The site on this target, a bacterial four helix bundle protein, mixes aromatic and aliphatic side chains with positively charged lysines and arginines. The chemical problem is to cover the greasy groups, which gain from leaving water, without stranding the charged ones, which pay for it.

Target sequence: MKIEKFEDLISWQESRKLNKSIYELTNSFILKDRDLSQQIRRASVSVMANIAEGFMRFGFKERKQFYTMSRSSLSELKSHFYIVLDLKLINQSDFDLIIQQIDIVGKLLSGMIRSIARYH

Starting binder, a 93-residue minibinder: MKKFDADSDPDDVIRDAFRVLDENPDVSYDDVLLYLAGLLRRYRRAGRGTKKLARGILDLIAAFGLIPSADEYDLDWTDEEFDELIERYRRFR

Co-folded model of the target and the binder:
């Protein structure tokens, strides 16, 4: 089977929205902490990229591996935002909003992984 | 795919669908999805409950990342609702 278009995946679309929000939010504090901002952006890009790569793989075992890597990057991203909050680089309202977006993507990734694991 | 009928266990049917797609690069997702849709209609015509097989079909669709989860769907579809869903996800674009 040839799969031609990862842009149609809801999980990818939501990860793209998240990545846009991440870049906008990190713009507000990147001059205060460049290293943390760059790690956050790297993790966010990895979430998005691993969904696209998993989609293009033949075989459900390889797909699951990439989706699992995406979920790991998402967990890293979430952990970094607790640091951002503790350092008061964003307010609680912006933290709550970005965590909600992270959790949406996480639910989608877990659903894909679980569906594969149930029958594989 | 193994030969299945309206008496087949939905779990066996769906496991075989995943296996065939995983083991056979020339078997298309569309063909498997259409086969499963046909089997679900045979379940319905035989008076058998369709929810377990419909759940498995949604799990296959979710495994391709086209929906977030089978858990988010009402499984009491009319024939028209089912046909619309299958057509939406039959041709991966």
């Amino acid at each position: 089977m040839k799969i031609e278009k990862f842009e149609d995946l809801i999980s990818w679309q939501e990860s793209r929205k998240l990545n846009k929000s991440i870049y906008e939010l990190t713009n507000s504090f990147i001059l205060k902490d460049r290293d943390l901002s760059q790690q956050i952006r790297r993790a966010s890009v990895s979430v998005m990229a691993n969904i696209a790569e998993g989609f293009m793989r033949f075989g459900f075992k390889e797909r699951k591996q990439f989706y699992t890597m995406s979920r790991s990057s998402l967990s890293e991203l979430k952990s970094h935002f607790y640091i951002v909050l503790d350092l008061k680089l964003i307010n609680q309202s912006d933290f709550d909003l970005i965590i909600q977006q992270i959790d949406i993507v996480g639910k989608l990734l877990s659903g894909m992984i679980r569906s594969i694991a149930r029958y594989h | 795919m193994k030969k299945f009928d309206a008496d087949s266990d939905p779990d066996d049917v769906i496991r075989d669908a995943f296996r065939v797609l995983d083991e056979n690069p020339d078997v298309s997702y569309d063909d498997v999805l259409l086969y499963l849709a046909g089997l679900l209609r045979r379940y319905r015509r035989a008076g058998r409950g369709t929810k377990k097989l419909a759940r498995g079909i949604l799990d296959l669709i979710a495994a391709f990342g086209l929906i977030p989860s089978a858990d988010e769907y009402d499984l009491d579809w009319t024939d028209e609702e089912f046909d619309e869903l299958i057509e939406r996800y039959r041709r991966f674009r």

All structures and binding outcomes here are computed predictions, not measurements. Each candidate makes substitutions in the working design, the best binder so far, and is compared with it. The starting binder has no reliably predicted position on the target.

## Candidate 1: positions 56 and 59

Do Gly56Phe and Asp59His make the binder–target association less stable?

Result: Yes, it is predicted to become less stable. Both positions lie in the binder's third helix. The binder cannot be placed reliably before or after, so contacts offer no explanation. The starting design stays.

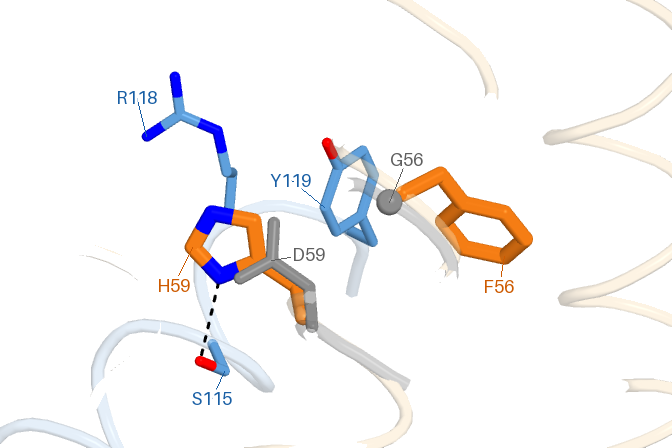
Asp59His and Gly56Phe with target Ser115, Arg118 and Tyr119; in close-ups, old side chains are gray, new ones orange and target residues blue. Throughout, dashed lines are the polar contacts of just the one model drawn; only those that persist from model to model count as bonds in the text.

## Candidate 2: positions 59 and 91

What happens to binding with Asp59Ala and Arg91Tyr?

Result: Predicted binding increases. The binder now takes a defined position, with Ala59 against target Tyr119, while Tyr91, in the binder's tail, finds no lasting partner. A small nonpolar group may suit that aromatic ring better than aspartate or histidine, though neither substitution is tested alone. Both enter the working design.

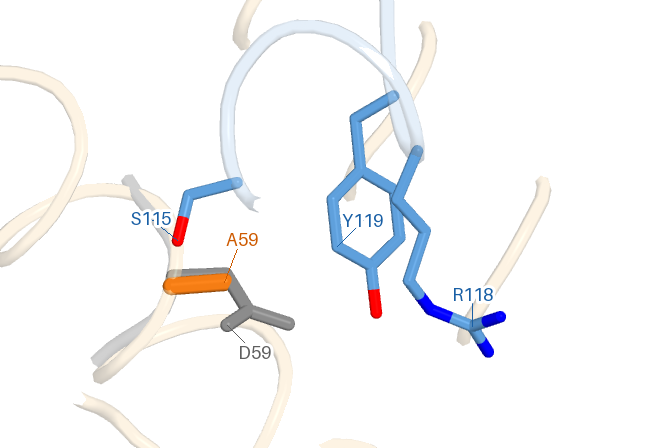
Asp59Ala with target Ser115, Arg118 and Tyr119.

## Candidate 3: positions 21 and 23

Are Leu21Phe and Glu23Leu worth making?

Result: Probably not; binding is predicted to fall. In the binder's first helix, Leu21 grazes target Phe58 and Phe60, and Glu23 grazes target Phe58. With the substitutions, the binder's placement becomes uncertain. A rigid ring at 21 may fit poorly, but Leu23 could equally be responsible. Neither is kept.

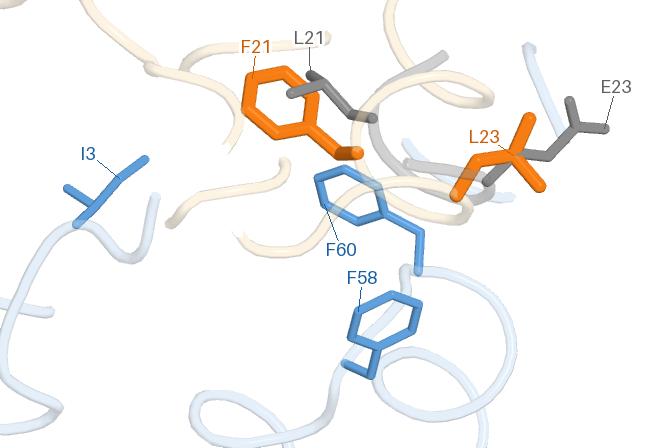
Leu21Phe and Glu23Leu with target Ile3, Phe58 and Phe60.

## Candidate 4: positions 60 and 91

Plainly, do Leu60Asp and Tyr91Val help or harm binding?

Result: They are predicted to harm it greatly. Neither original residue holds a steady contact with the target, yet the defined binding position disappears. One possibility is that Leu60 supports the binder's third helix, where a charged aspartate with little liking for helices would be disruptive. Both are dropped.

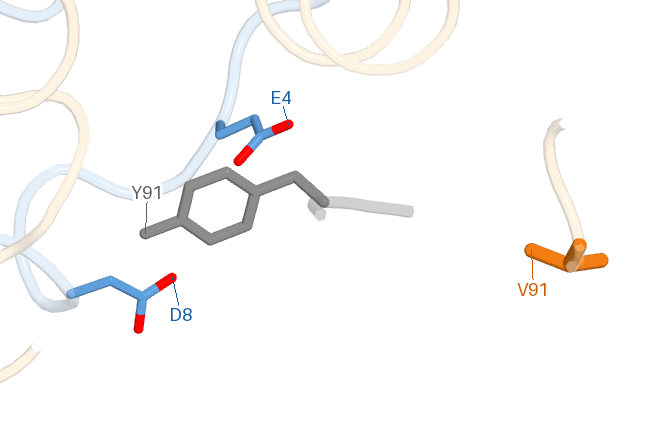
Tyr91Val, laid onto the earlier design's pose, with target Glu4 and Asp8.

## Candidate 5: positions 21 and 63

Do Leu21Met and Ala63Leu leave binding intact?

Result: Yes, and they are predicted to improve it. Met21 rests against target Phe60, which Leu21 only brushed. In the third helix, Ala63 skims several target residues, whereas Leu63 presses on target Phe60 and Ile116. Flexible methionine and the longer leucine plausibly fill this hydrophobic patch better, though their shares cannot be separated.

Elsewhere, binder Phe18 gains contact with target Ser115, and binder Ala62 with target Gly111, while binder Arg55 comes near the like-charged target Arg118. Binder Phe64 leaves target Phe60, binder Pro68 leaves target Leu108, and binder Ser69 loses a hydrogen bond to target Arg114. Both substitutions are carried forward.

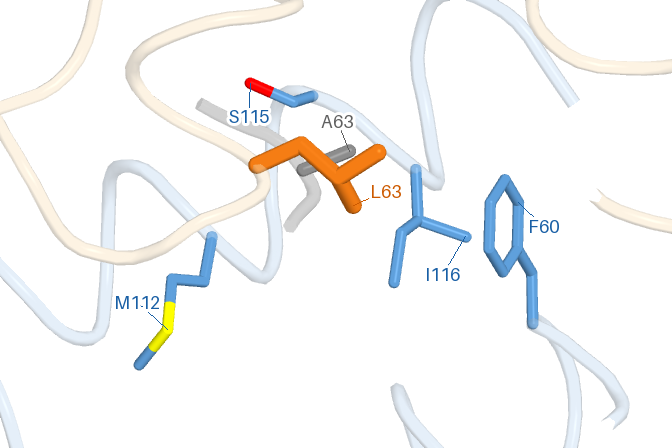
Ala63Leu with target Phe60, Met112, Ser115 and Ile116.

## Candidate 6: positions 69 and 85

With Ser69Gly and Leu85Phe, does binding go down?

Result: Yes, it is predicted to drop sharply. Ser69, in the loop after the third helix, lightly touches target Lys107, Gly111 and Arg114; Leu85, in the fourth helix, has no steady target contact. The candidate has no dependable placement. Glycine may loosen the loop, but this pair alone cannot show that. The working design stands.

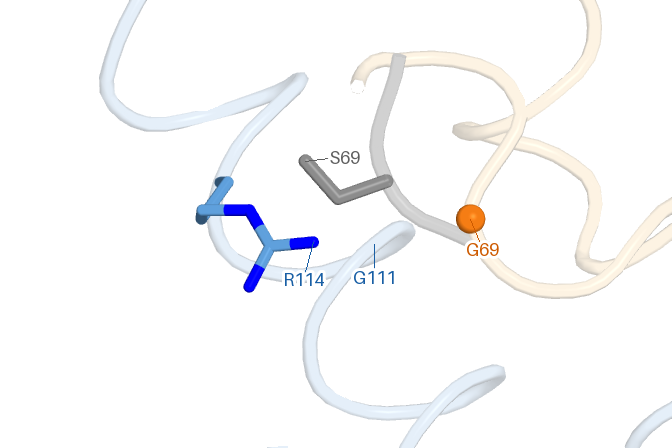
Ser69Gly with target Gly111 and Arg114.

## Candidate 7: positions 68 and 91

Do Pro68Val and Tyr91Asn make the association less stable?

Result: Yes, much less stable, by prediction. In the working design, Pro68 lies against target Lys107 and Tyr91 now lies against target Lys2; afterward, no clear binding position remains. Both rings can cover the hydrocarbon stretch of a lysine, and proline also stiffens its loop, so either loss could matter. Neither substitution is retained.

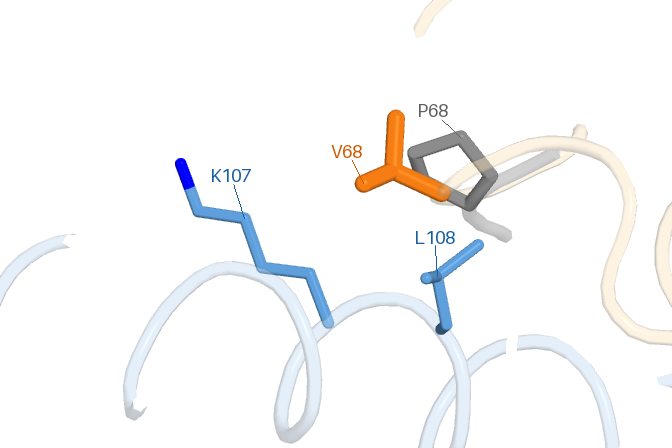
Pro68Val with target Lys107 and Leu108.

## Candidate 8: positions 14 and 64

What happens to binding on introducing Ile14His and Phe64His?

Result: Predicted binding decreases steeply. Ile14, in the first helix, sits against target Tyr119, and Phe64, in the third, against target Ile3 and Phe55. With the histidines, the binder can no longer be placed with confidence. Their polar rings are probably poor replacements at these greasy contacts. Both are set aside.

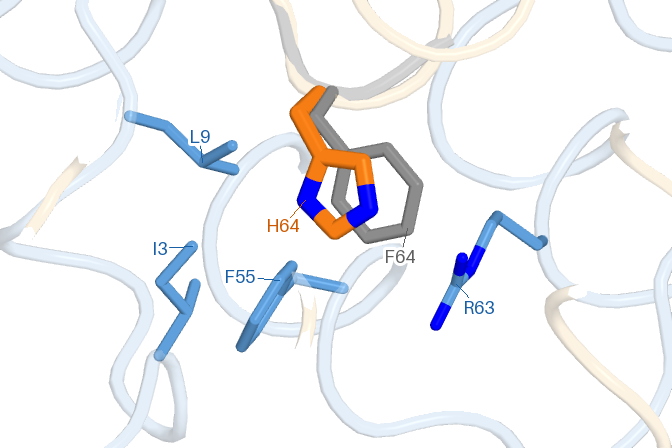
Phe64His with target Ile3, Leu9, Phe55 and Arg63.

## Candidate 9: position 85

Is Leu85Phe worth making by itself?

Result: Probably, yes; a gain in binding is predicted. Neither side chain steadily touches the target, but binder Arg55 is no longer close to target Arg118. Phenylalanine may adjust the binder's internal packing and indirectly ease that repulsion. Phe85 joins the working design. Since candidate 6 differs from this one only by Ser69Gly, its large predicted loss traces to the glycine.

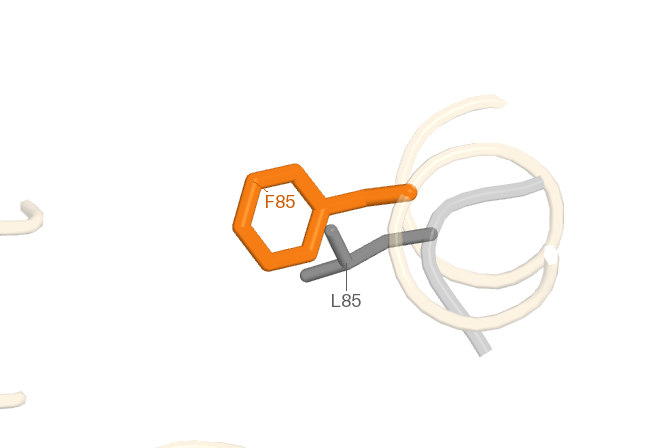
Leu85Phe, with no target residue close enough to draw.

## Candidate 10: positions 11 and 69

Do Asp11Glu and Ser69Gly help or harm?

Result: They harm predicted binding badly. In the first helix, Asp11 only grazes target Tyr119, while the longer Glu11 forms a salt bridge with target Arg118. Binder Arg15 also gains a hydrogen bond to that arginine's backbone. Gly69 still brushes target Lys107 and Arg114, but no longer Gly111. The new polar contacts apparently cannot offset the glycine, and both substitutions are discarded.

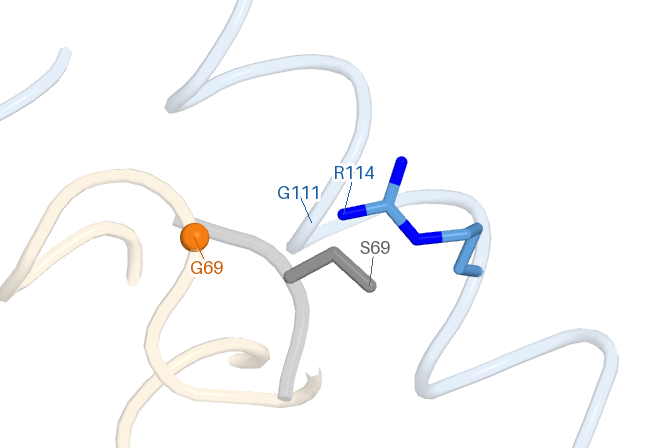
Ser69Gly with target Gly111 and Arg114.

## Candidate 11: position 37

Does Ala37Asp leave binding intact?

Result: No, it is predicted to impair binding severely. This second-helix position has no steady target contact either way, and binder Asp22 even gains a hydrogen bond to target His120. Contacts do not explain the loss; aspartate may destabilize the helix or its packing. Ala37 stays.

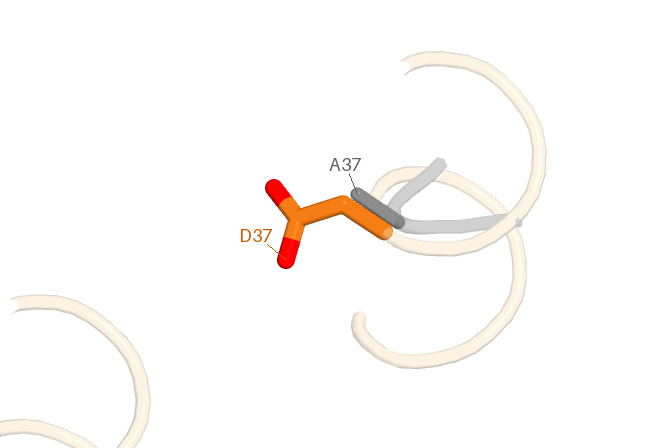
Ala37Asp, with no target residue near enough to show.

## Candidate 12: positions 29 and 35

Does binding go down with Tyr29Leu and Tyr35Glu?

Result: Yes, a large drop is predicted. Both sit in the second helix. Tyr29 lies against target Ile3, whereas Leu29 only skims target Met1; position 35 has no lasting target partner in either form. Binder Asp30 gains packing and a hydrogen bond with target Met1, but losing the ring's cover of target Ile3 may count for more. Neither substitution goes forward.

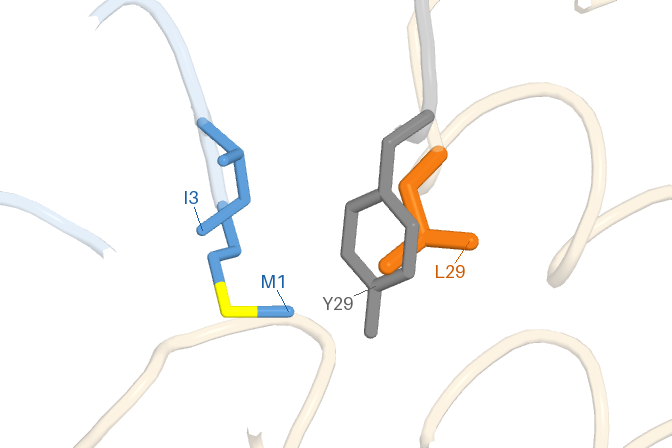
Tyr29Leu with target Met1 and Ile3.

## Candidate 13: positions 30 and 69

Do Asp30Trp and Ser69Thr make the association less stable?

Result: Yes, predicted stability falls. Asp30, in the second helix, brushes target Met1 and Lys2, and the bulky Trp30 brushes only Met1. Thr69 makes fuller contact than serine, against target Ser110 and Arg114. Tryptophan may expose greasy surface to little purpose, or branched threonine may strain the loop. The working design is unchanged.

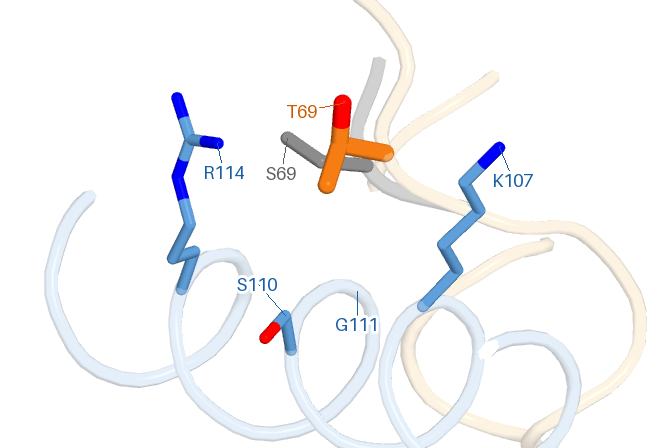
Ser69Thr with target Lys107, Ser110, Gly111 and Arg114.

## Candidate 14: positions 35 and 54

What do Tyr35Glu and Ala54Lys do to binding?

Result: Binding is predicted to increase. Neither position, in the second and third helices respectively, steadily contacts the target before or after. Glutamate and lysine both suit exposed helix surfaces and may benefit the binder's own fold. Both are kept. Glu35 is acceptable here, which points suspicion in candidate 12 toward Leu29.

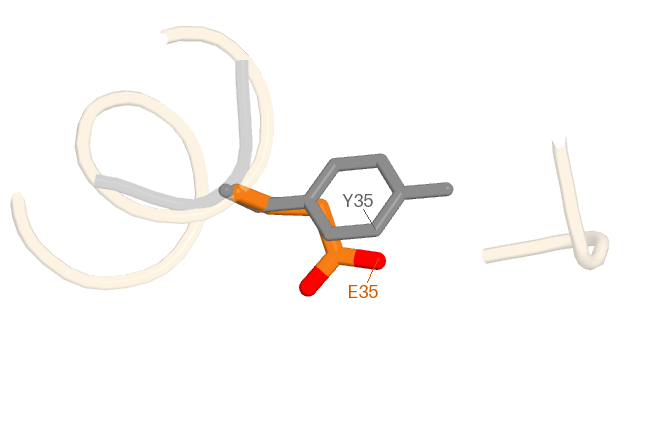
Tyr35Glu, with no target residue close enough to draw.

## Candidate 15: positions 14 and 72

Are Ile14Thr and Glu72Lys worthwhile?

Result: Probably not; weaker binding is expected. Thr14 keeps isoleucine's contact with target Tyr119, but offers less nonpolar surface. Loop residue Glu72 lightly touches target Lys107, and Lys72 loses that contact, plausibly through charge repulsion. Binder Phe64 gains contact with target Leu9, apparently without compensating. Both substitutions are left out.

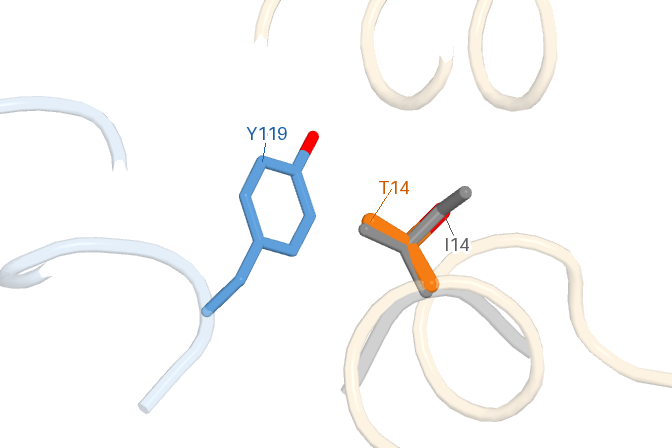
Ile14Thr with target Tyr119.

## Candidate 16: positions 29 and 69

Put plainly, do Tyr29Leu and Ser69Gly help or harm?

Result: They are predicted to do great harm. Leu29 gives up tyrosine's contact with target Ile3 and finds no steady replacement. Gly69 still grazes target Lys107 and Gly111, but not Arg114. Lost packing and a looser loop may both contribute, and neither substitution is adopted.

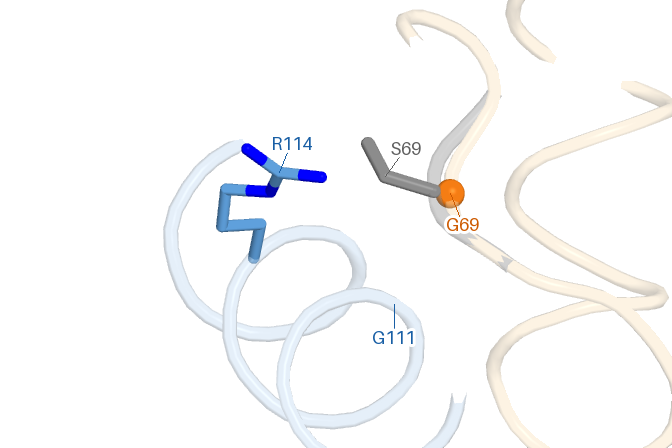
Ser69Gly with target Gly111 and Arg114.

## What this target wants

The best design is candidate 14, carrying Leu21Met, Tyr35Glu, Ala54Lys, Asp59Ala, Ala63Leu, Leu85Phe and Arg91Tyr. It is predicted to bind far better than the start, with a confidently modelled interface.

Final binder: MKKFDADSDPDDVIRDAFRVMDENPDVSYDDVLLELAGLLRRYRRAGRGTKKLKRGILALIALFGLIPSADEYDLDWTDEEFDEFIERYRYFR

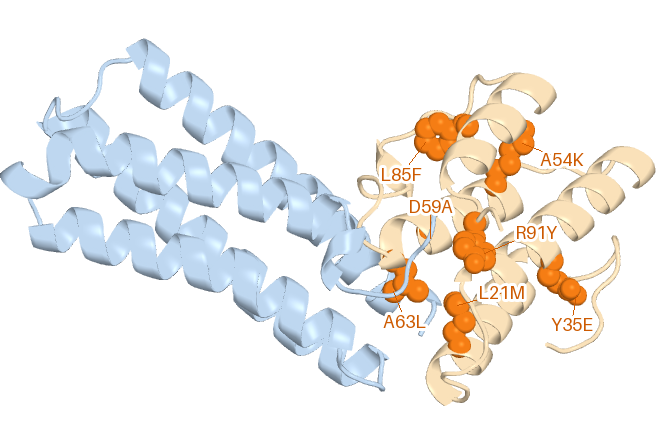
The final complex, with the target pale blue, the binder pale orange and side chains that differ from the start as orange spheres.

The predictions favor nonpolar cover for the target's hydrophobic patches. Target Tyr119 is met by binder Ile14, Arg15, Phe18 and a small Ala59. Target Phe60 takes binder Phe18, flexible Met21 and Leu63, which also reaches target Ile116. Target Ile3 is covered by aromatic Tyr29 and Phe64 and by Leu66, with Phe64 also meeting target Phe55. The rings of binder Pro68 and Tyr91 lie against target Lys107 and Lys2.

Polar contacts complete the modelled interface. Binder Asp71 forms a salt bridge with target Arg114, binder Asp22 hydrogen-bonds to the backbone of target Phe60, and the backbone of binder Ala59 bonds to target Ser115. Backbone hydrogen bonds join binder Gly65 to target Ile10 and Ser11, and binder Arg90 and Tyr91 to target Met1.

Away from the interface, the predictions favor Phe85 and the Glu35–Lys54 combination. They most clearly disfavor glycine at 69 and aspartate at 37. On the weaker evidence of paired substitutions, they also argue against polar residues at 14, 60 and 64, removing the rings at 29, 68 and 91, and placing a positive charge near target Lys107.